The target was the probable transcription termination protein NusA from Candidatus Naiadarchaeales.

Target sequence: MAERKFDTESLRYIAALENTTGAEVKDCIVNDNTIFYVVREGHLGTAIGKGGLNVKRLSTKLGKKLHLVELHNDPVQFTKNLLAGVTVENITLKEDVKEDGRKRWIIIEADNKNRGTILGKGGKNIEMIKALLKRHHEIEDVIVR

Starting minibinder sequence: DPELDDLPRQAYEAFSAAQRGGDSAVIREKLRQLKERIDRRDPDEAWFAEMMADSAIAVLNARE

The two are predicted to dock like this:
Amino acid sequence: MAERKFDTESLRYIAALENTTGAEVKDCIVNDNTIFYVVREGHLGTAIGKGGLNVKRLSTKLGKKLHLVELHNDPVQFTKNLLAGVTVENITLKEDVKEDGRKRWIIIEADNKNRGTILGKGGKNIEMIKALLKRHHEIEDVIVR
Amino acid sequence: DPELDDLPRQAYEAFSAAQRGGDSAVIREKLRQLKERIDRRDPDEAWFAEMMADSAIAVLNARE
């Protein structure tokens, strides 16, 4: 598994959430004015806090919006976590086992409106989703159709 | 705006109910209505409510 590298800004955001909430942060990506946190499975409630107050305080302190998702050991479920709030028709894991290893990819099926949301402005949302699935589940590609 | 203050509260209540194992169909319908109200707002004003609602949906999806 490739070694994960965080720049200084990401390390600051990770520490801020962990110190404020006690939740374990597994990954962090900044996209526009939003910090996208991946937390340990089961830590979403801890990260959000009673009444959502942890998120509200941290957002004010950091001057950014926050988005939180839980990591999951099943890549289809992790994809569902990443796409919470978006209507999808189906999410399928495909595998092709060959001599040189296993190749895995995700197919997301959605109508035209929801495909646009999944892709995001300039494709930035789907790029983030692909990066997270590659880093945490060794998914080589994500196809939105 | 009092409605903007109420949207995050209602979204958090849906999240909390989902975590406690509340009825998925009831919570999903509440979330559908909340998302419609949230979508009519400026995203910079409603992002917190939206994040809470999305988190609730994630909890429900994980139960299924």

All structures and outcomes described here were computed predictions and may not reflect real binding.

In the first trial, the W47G, A58L variant looked like a far worse predicted binder than its parent, the starting design. In binder helix 3, Trp47 had rested against target Val55, Ser59, Lys65 and Leu66, while Ala58 grazed target Asn81 and Ala84. The variant could not be placed reliably. Glycine removes a broad ring and favors helices poorly, although crowding by leucine may also have contributed.

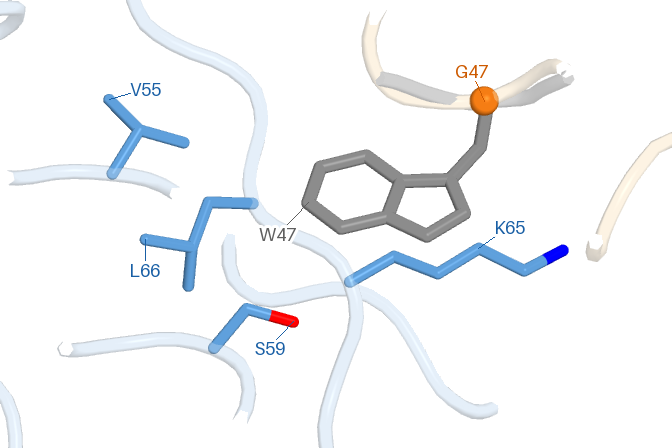
W47G laid onto the parent's pose, with the old side chain gray, the new orange, and target Val55, Ser59, Lys65 and Leu66 blue. Dashes in these pictures mark polar contacts in a single prediction; only those that persist from model to model count as bonds in the text.

With F15I and M51Y, the binder was predicted to grip the target far worse. Phe15, in binder helix 1, had covered target Leu44, Gly45 and Ile48, and Met51, in helix 3, had met target Val55 and His67. No dependable complex emerged. Either a lost ring or a buried hydroxyl could have suited these largely nonpolar surfaces poorly.

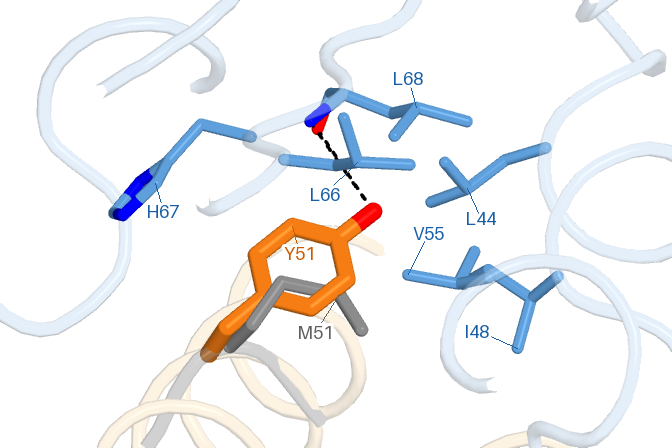
M51Y beside target Leu44, Ile48, Val55, Leu66, His67 and Leu68.

Under A62K, the parent was expected to be roughly matched as a binder, and it was retained. Near the end of binder helix 3, Ala62 had only brushed target Gln77, whereas lysine formed a salt bridge with target Glu70. The cost of desolvating the charges may have offset their attraction.

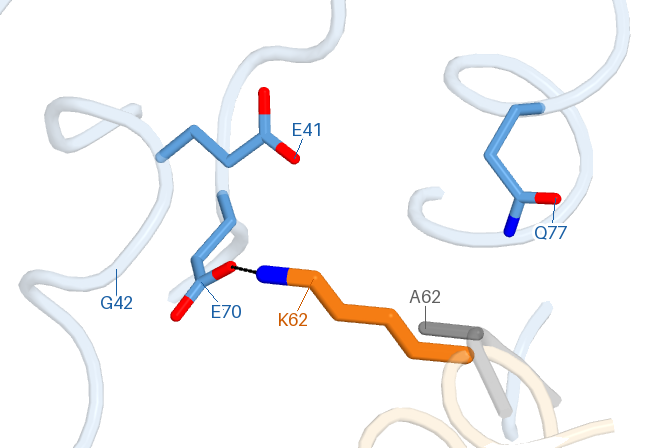
A62K near target Glu41, Gly42, Glu70 and Gln77.

The next trial combined M51Y and I57A, and the predicted outcome was a steep decline. Binder Ile57 had lain against target Ala84, and Met51 against target Val55 and His67, but the variant's placement was uncertain. Tyrosine at 51 was again suspect, though it had not been tested alone.

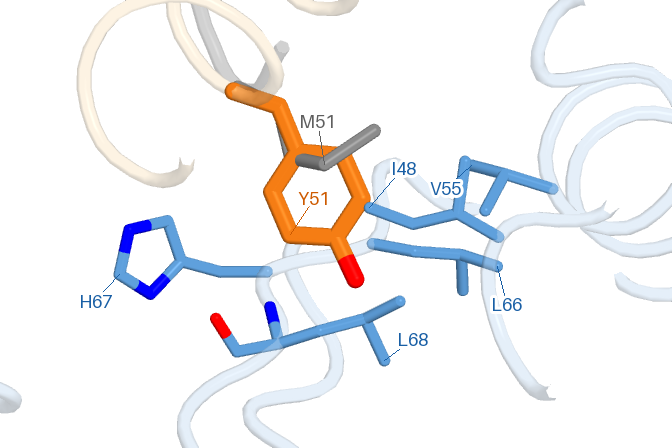
M51Y on the parent's pose, with target Ile48, Val55, Leu66, His67 and Leu68.

As a result of Y12A and M51I, predicted affinity decreased sharply. In binder helix 1, alanine still touched target Gly51 but lost the tyrosine's hydrogen bond to that backbone and its packing against target Ile48 and Lys50. Binder Ile51 kept target His67 and exchanged Val55 for Leu68. New contacts from binder Lys35 to target Gly85 and binder Met52 to target Gly52 evidently did not compensate.

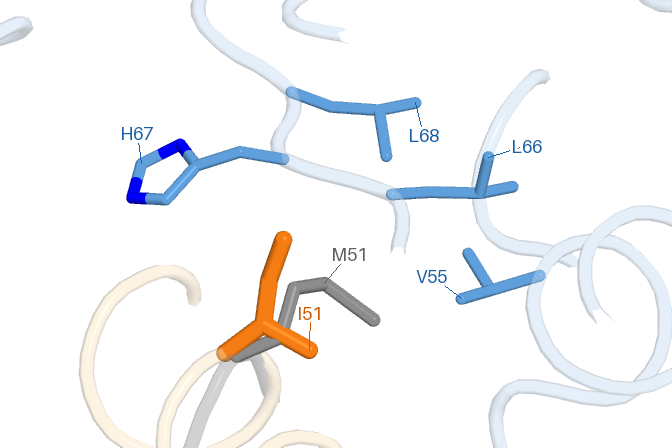
M51I beside target Val55, Leu66, His67 and Leu68.

The A62L variant looked far worse than the parent in the prediction. Binder Ala62 had scarcely reached target Gln77, and leucine left no trustworthy arrangement to inspect. Since lysine had been tolerated, nonpolar bulk in polar surroundings seemed a likelier cause than size alone.

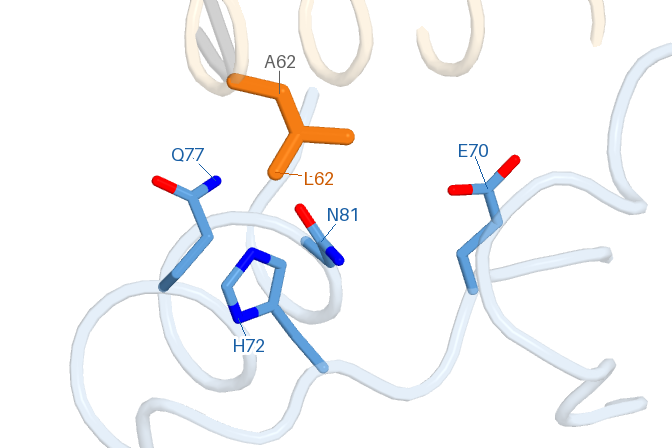
A62L on the parent's pose, near target Glu70, His72, Gln77 and Asn81.

With M51F, the binder was predicted to grip the target better, and this variant became the parent. Phenylalanine preserved the methionine's contacts with target Val55 and His67 and added Ile48 and Leu68. Its rigid ring probably filled this hydrophobic patch more completely, without the hydroxyl that tyrosine would have needed to accommodate.

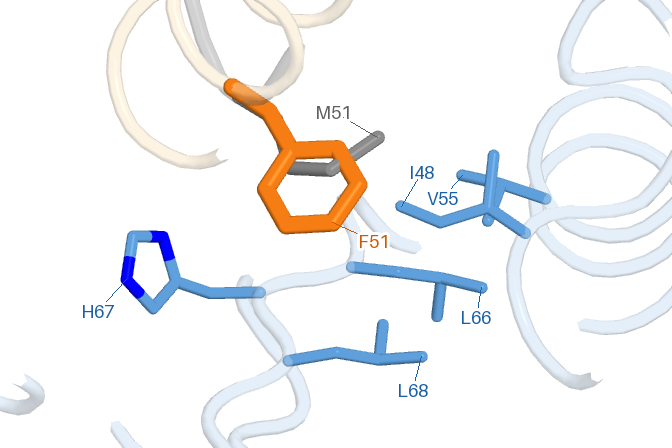
M51F among target Ile48, Val55, Leu66, His67 and Leu68.

Against Q19D, the parent was expected to remain the better binder by far. Gln19, in binder helix 1, had only skimmed target Gly45, and the variant found no reliable orientation. So marginal a contact did not explain the loss, although a carboxylate may be costly to shield from water there.

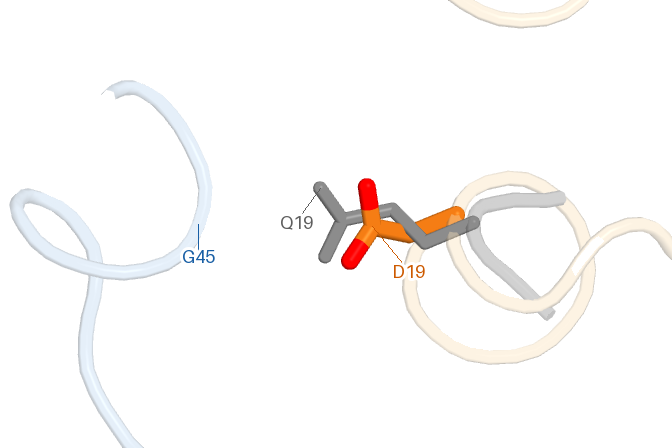
Q19D on the parent's pose, next to target Gly45.

F15W and F51S were then introduced together, and modelled binding declined greatly. Binder Phe15 had contacted target Gly45 and Ile48, and Phe51 the patch around target Val55; the new contacts were indeterminate. Small, polar serine plausibly left that patch unfilled, while tryptophan may have been too bulky at 15.

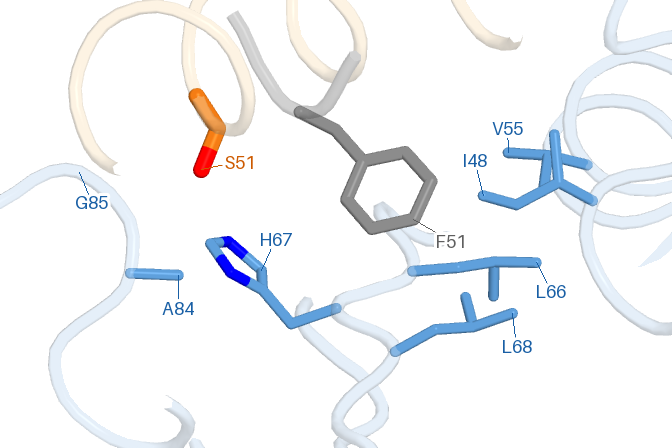
F51S with target Ile48, Val55, His67, Leu68 and their neighbors.

Following F48V and I57Q, both in binder helix 3, computed affinity decreased. Valine retained target Val55 and Lys56 but lost Gly52, and glutamine gave up a faint contact with target Gly85. Binder Phe51 also left target Val55, and binder Tyr12 lost its hydrogen bond. Binder Pro8, Tyr12 and Met52 gained target Lys56, Gly49 and Gly51, respectively, suggesting a shift to a poorer fit.

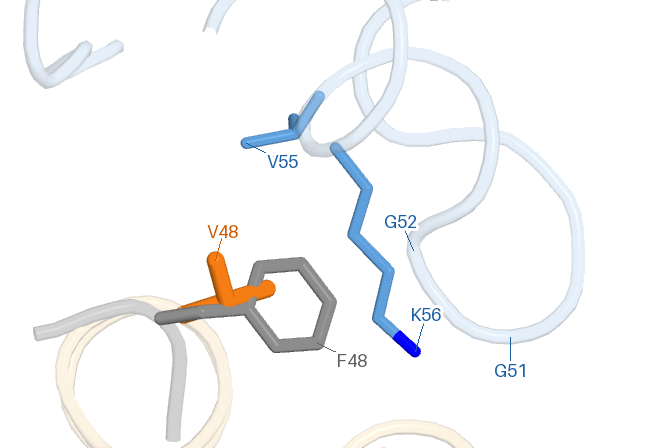
F48V beside target Gly51, Gly52, Val55 and Lys56.

The D44N, D54E variant looked like a much weaker predicted binder than the parent. In binder helix 3, Asp44 had formed a salt bridge with target Lys65, and Asp54 had sat against target Ala84 and Gly85. With no credible complex, the lost charge at 44 and the added length at 54 both remained possible causes.

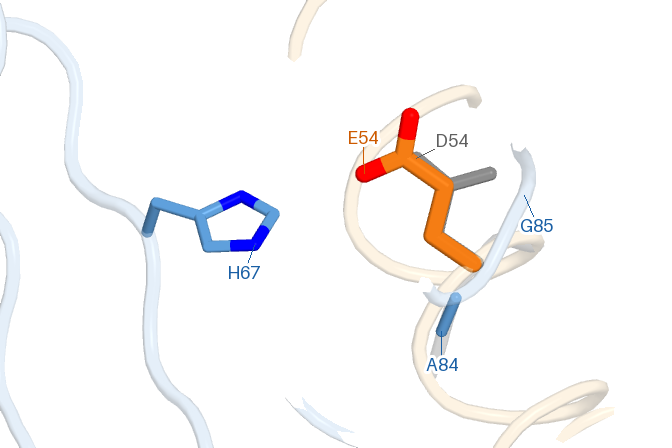
D54E on the parent's pose, near target His67, Ala84 and Gly85.

With D54H, the modelled grip was about the same, and the parent was kept. Histidine maintained the contacts with target Ala84 and Gly85 and added a hydrogen bond to the Ala84 backbone. Negative charge therefore appeared dispensable at binder position 54.

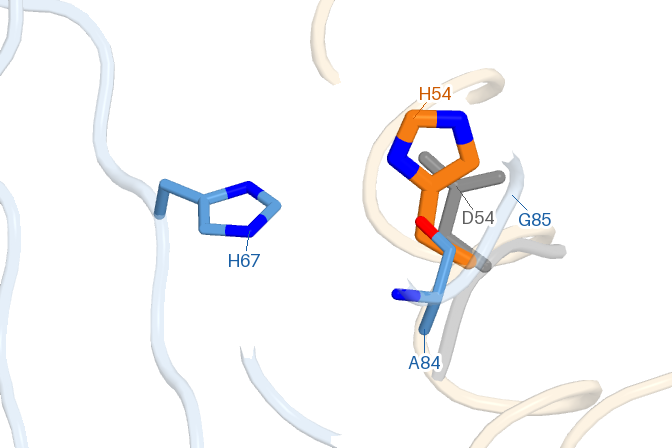
D54H beside target His67, Ala84 and Gly85.

Set against P8D and W47F, the parent was predicted to be the better binder. In binder helix 1, aspartate gained a salt bridge with target Lys56 where proline had lacked a stable partner. Binder Phe47 kept target Lys65 and Leu66 and gained His67, but lost Val55 and Ser59. The smaller ring's reduced reach may have outweighed the new charge pair.

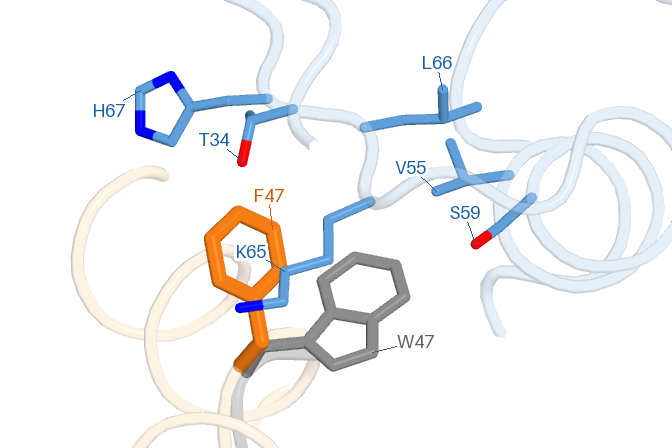
W47F with target Thr34, Val55, Ser59, Lys65, Leu66 and His67.

P43N and N61P were made at opposite ends of binder helix 3, and the computed outcome was a large decline. Pro43 had merely grazed target Lys65, and neither Asn61 nor the new residues engaged the target consistently. The contacts thus explained little, but a proline at 61 could have distorted the helix.

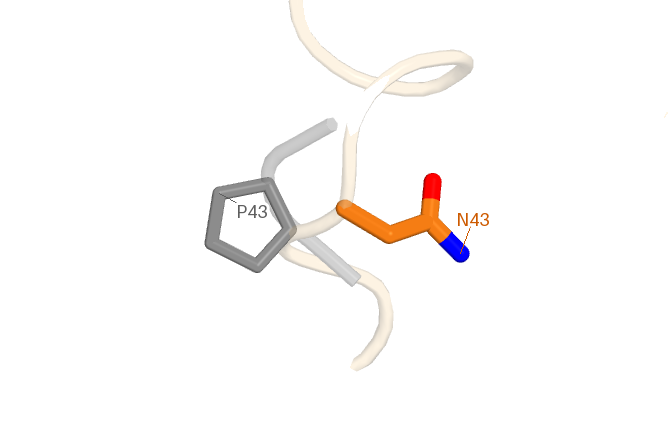
P43N, with no target residue close enough to be drawn.

As a result of K35F, expected affinity fell steeply. Lys35, in binder helix 2, had made only glancing contact with target Gly85, and the variant could not be positioned with confidence. The cause was unclear, though a rigid ring may have fitted this edge less readily than a flexible, charged chain.

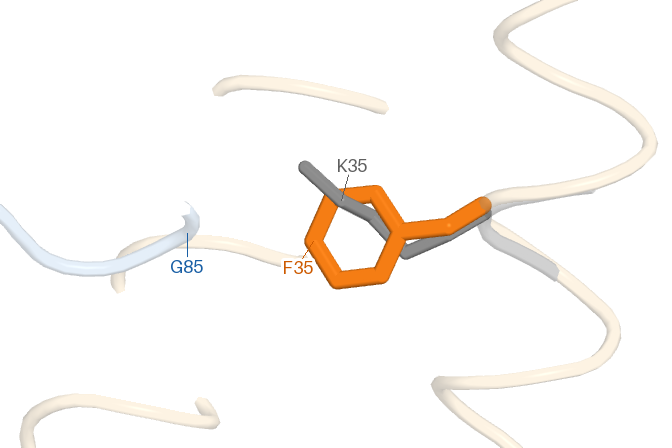
K35F on the parent's pose, near target Gly85.

The F48L, A62K variant looked like a better predicted binder than the parent and replaced it. Binder Leu48 held target Val55 and Lys56 while releasing Gly52, and binder Lys62 traded slight contact with target Gln77 for salt bridges to Glu41 and Glu70. The gain came although binder Tyr12 lost its hydrogen bond and binder Met52 loosened from target Ile48. A62K had been neutral on an earlier parent, where it bridged only to Glu70, so neither substitution could be credited alone.

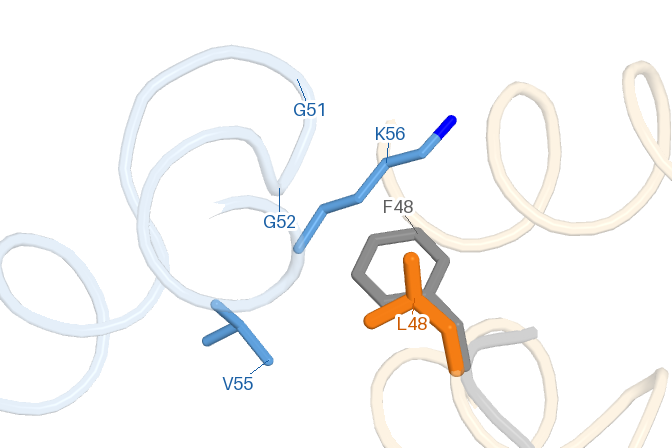
F48L beside target Gly51, Gly52, Val55 and Lys56.

With Y12R and F51W, the binder was expected to grip far worse. Binder Tyr12 had lain along target Ile48, Lys50 and Gly51, and Phe51 had occupied its hydrophobic patch; no convincing complex remained. Arginine may have been repelled by target Lys50, or tryptophan may have exceeded the available space.

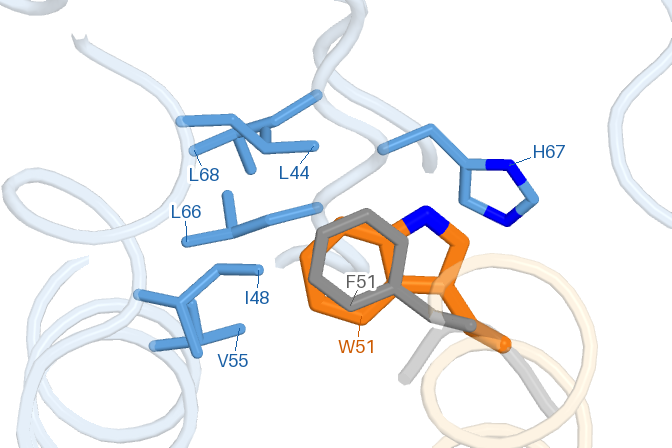
F51W among target Leu44, Ile48, Val55, Leu66, His67 and Leu68.

Once P8V and M52L were made, the parent was outperformed in predicted binding, and both were carried forward. Binder Val8 lightly touched target Gly51, where proline had made no lasting contact. In binder helix 3, Leu52 settled against target Ile48, which methionine had only brushed. Firmer hydrophobic packing was a plausible reason, as was removing proline from helix 1.

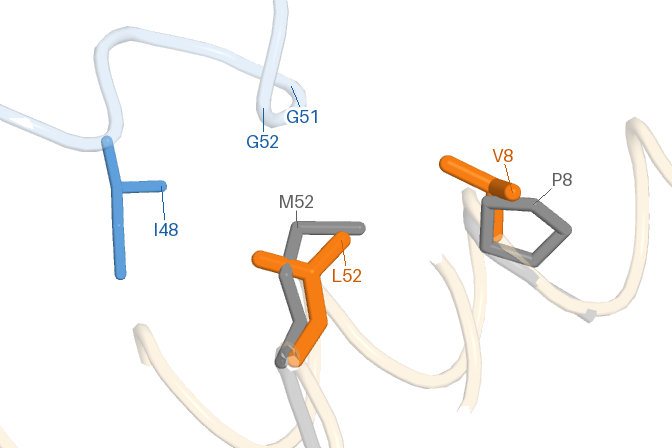
M52L and P8V near target Ile48, Gly51 and Gly52.

W47F was paired with S55N, and predicted binding declined severely. Binder Phe47 again lost target Val55 and Ser59, while Asn55, like serine before it in binder helix 3, made only marginal contacts. Binder Phe51 lost target Val55, binder Lys62 its bridge to target Glu41, and binder Asp44 its packing against target Lys65. A salt bridge from binder Asp5 to target Lys56 and contact from binder Ala58 to target Ala84 apparently could not offset this.

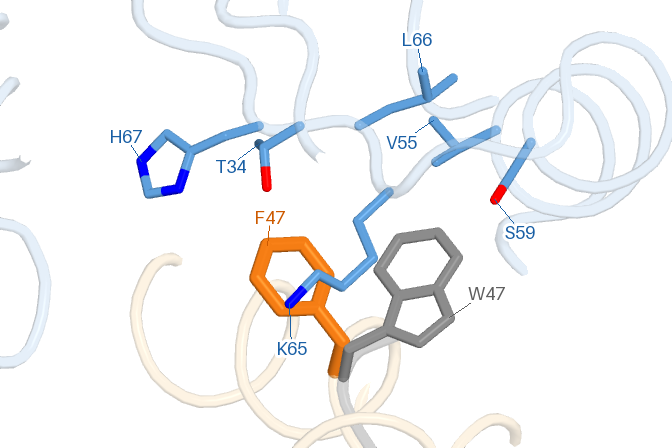
W47F beside target Thr34, Val55, Ser59, Lys65, Leu66 and His67.

The best design carried P8V, F48L, M51F, M52L and A62K. It was predicted to bind far better than the starting design, through a confidently modelled interface.

Final sequence: DPELDDLVRQAYEAFSAAQRGGDSAVIREKLRQLKERIDRRDPDEAWLAEFLADSAIAVLNKRE

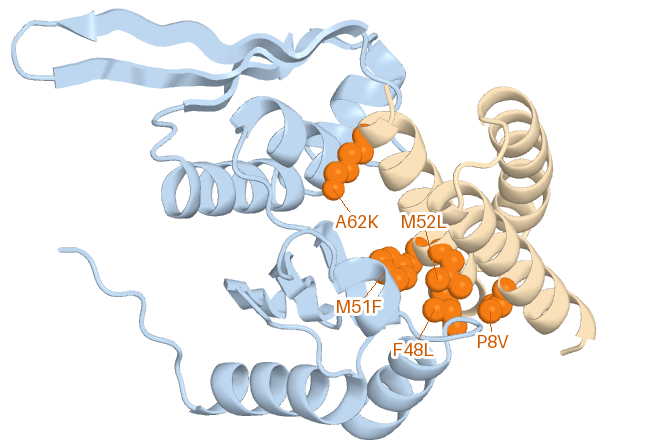
The final complex, with the target pale blue, the binder pale orange and side chains differing from the start as orange spheres.

The predictions favored a hydrophobic binder face over target Ile48, Val55 and the strand from Lys65 to Leu68. On the binder, this meant tryptophan at 47, phenylalanine at 51, leucines at 48 and 52, and the rings of Tyr12 and Phe15. Complementary charges flanked it, with binder Asp44 facing target Lys65 and binder Lys62 facing target Glu41 and Glu70, while binder position 54 accepted aspartate or histidine.

The predictions disfavored Asp19, Phe35 and Leu62 in the binder, each tested alone. Less certainly, because they came in pairs, they argued against smaller residues at 47, replacing Tyr12 or Phe15, proline at 61, and tyrosine, tryptophan, isoleucine or serine at 51. An added salt bridge or hydrogen bond did not by itself ensure a predicted gain, and every improvement kept binder positions 47 and 51 against target Val55.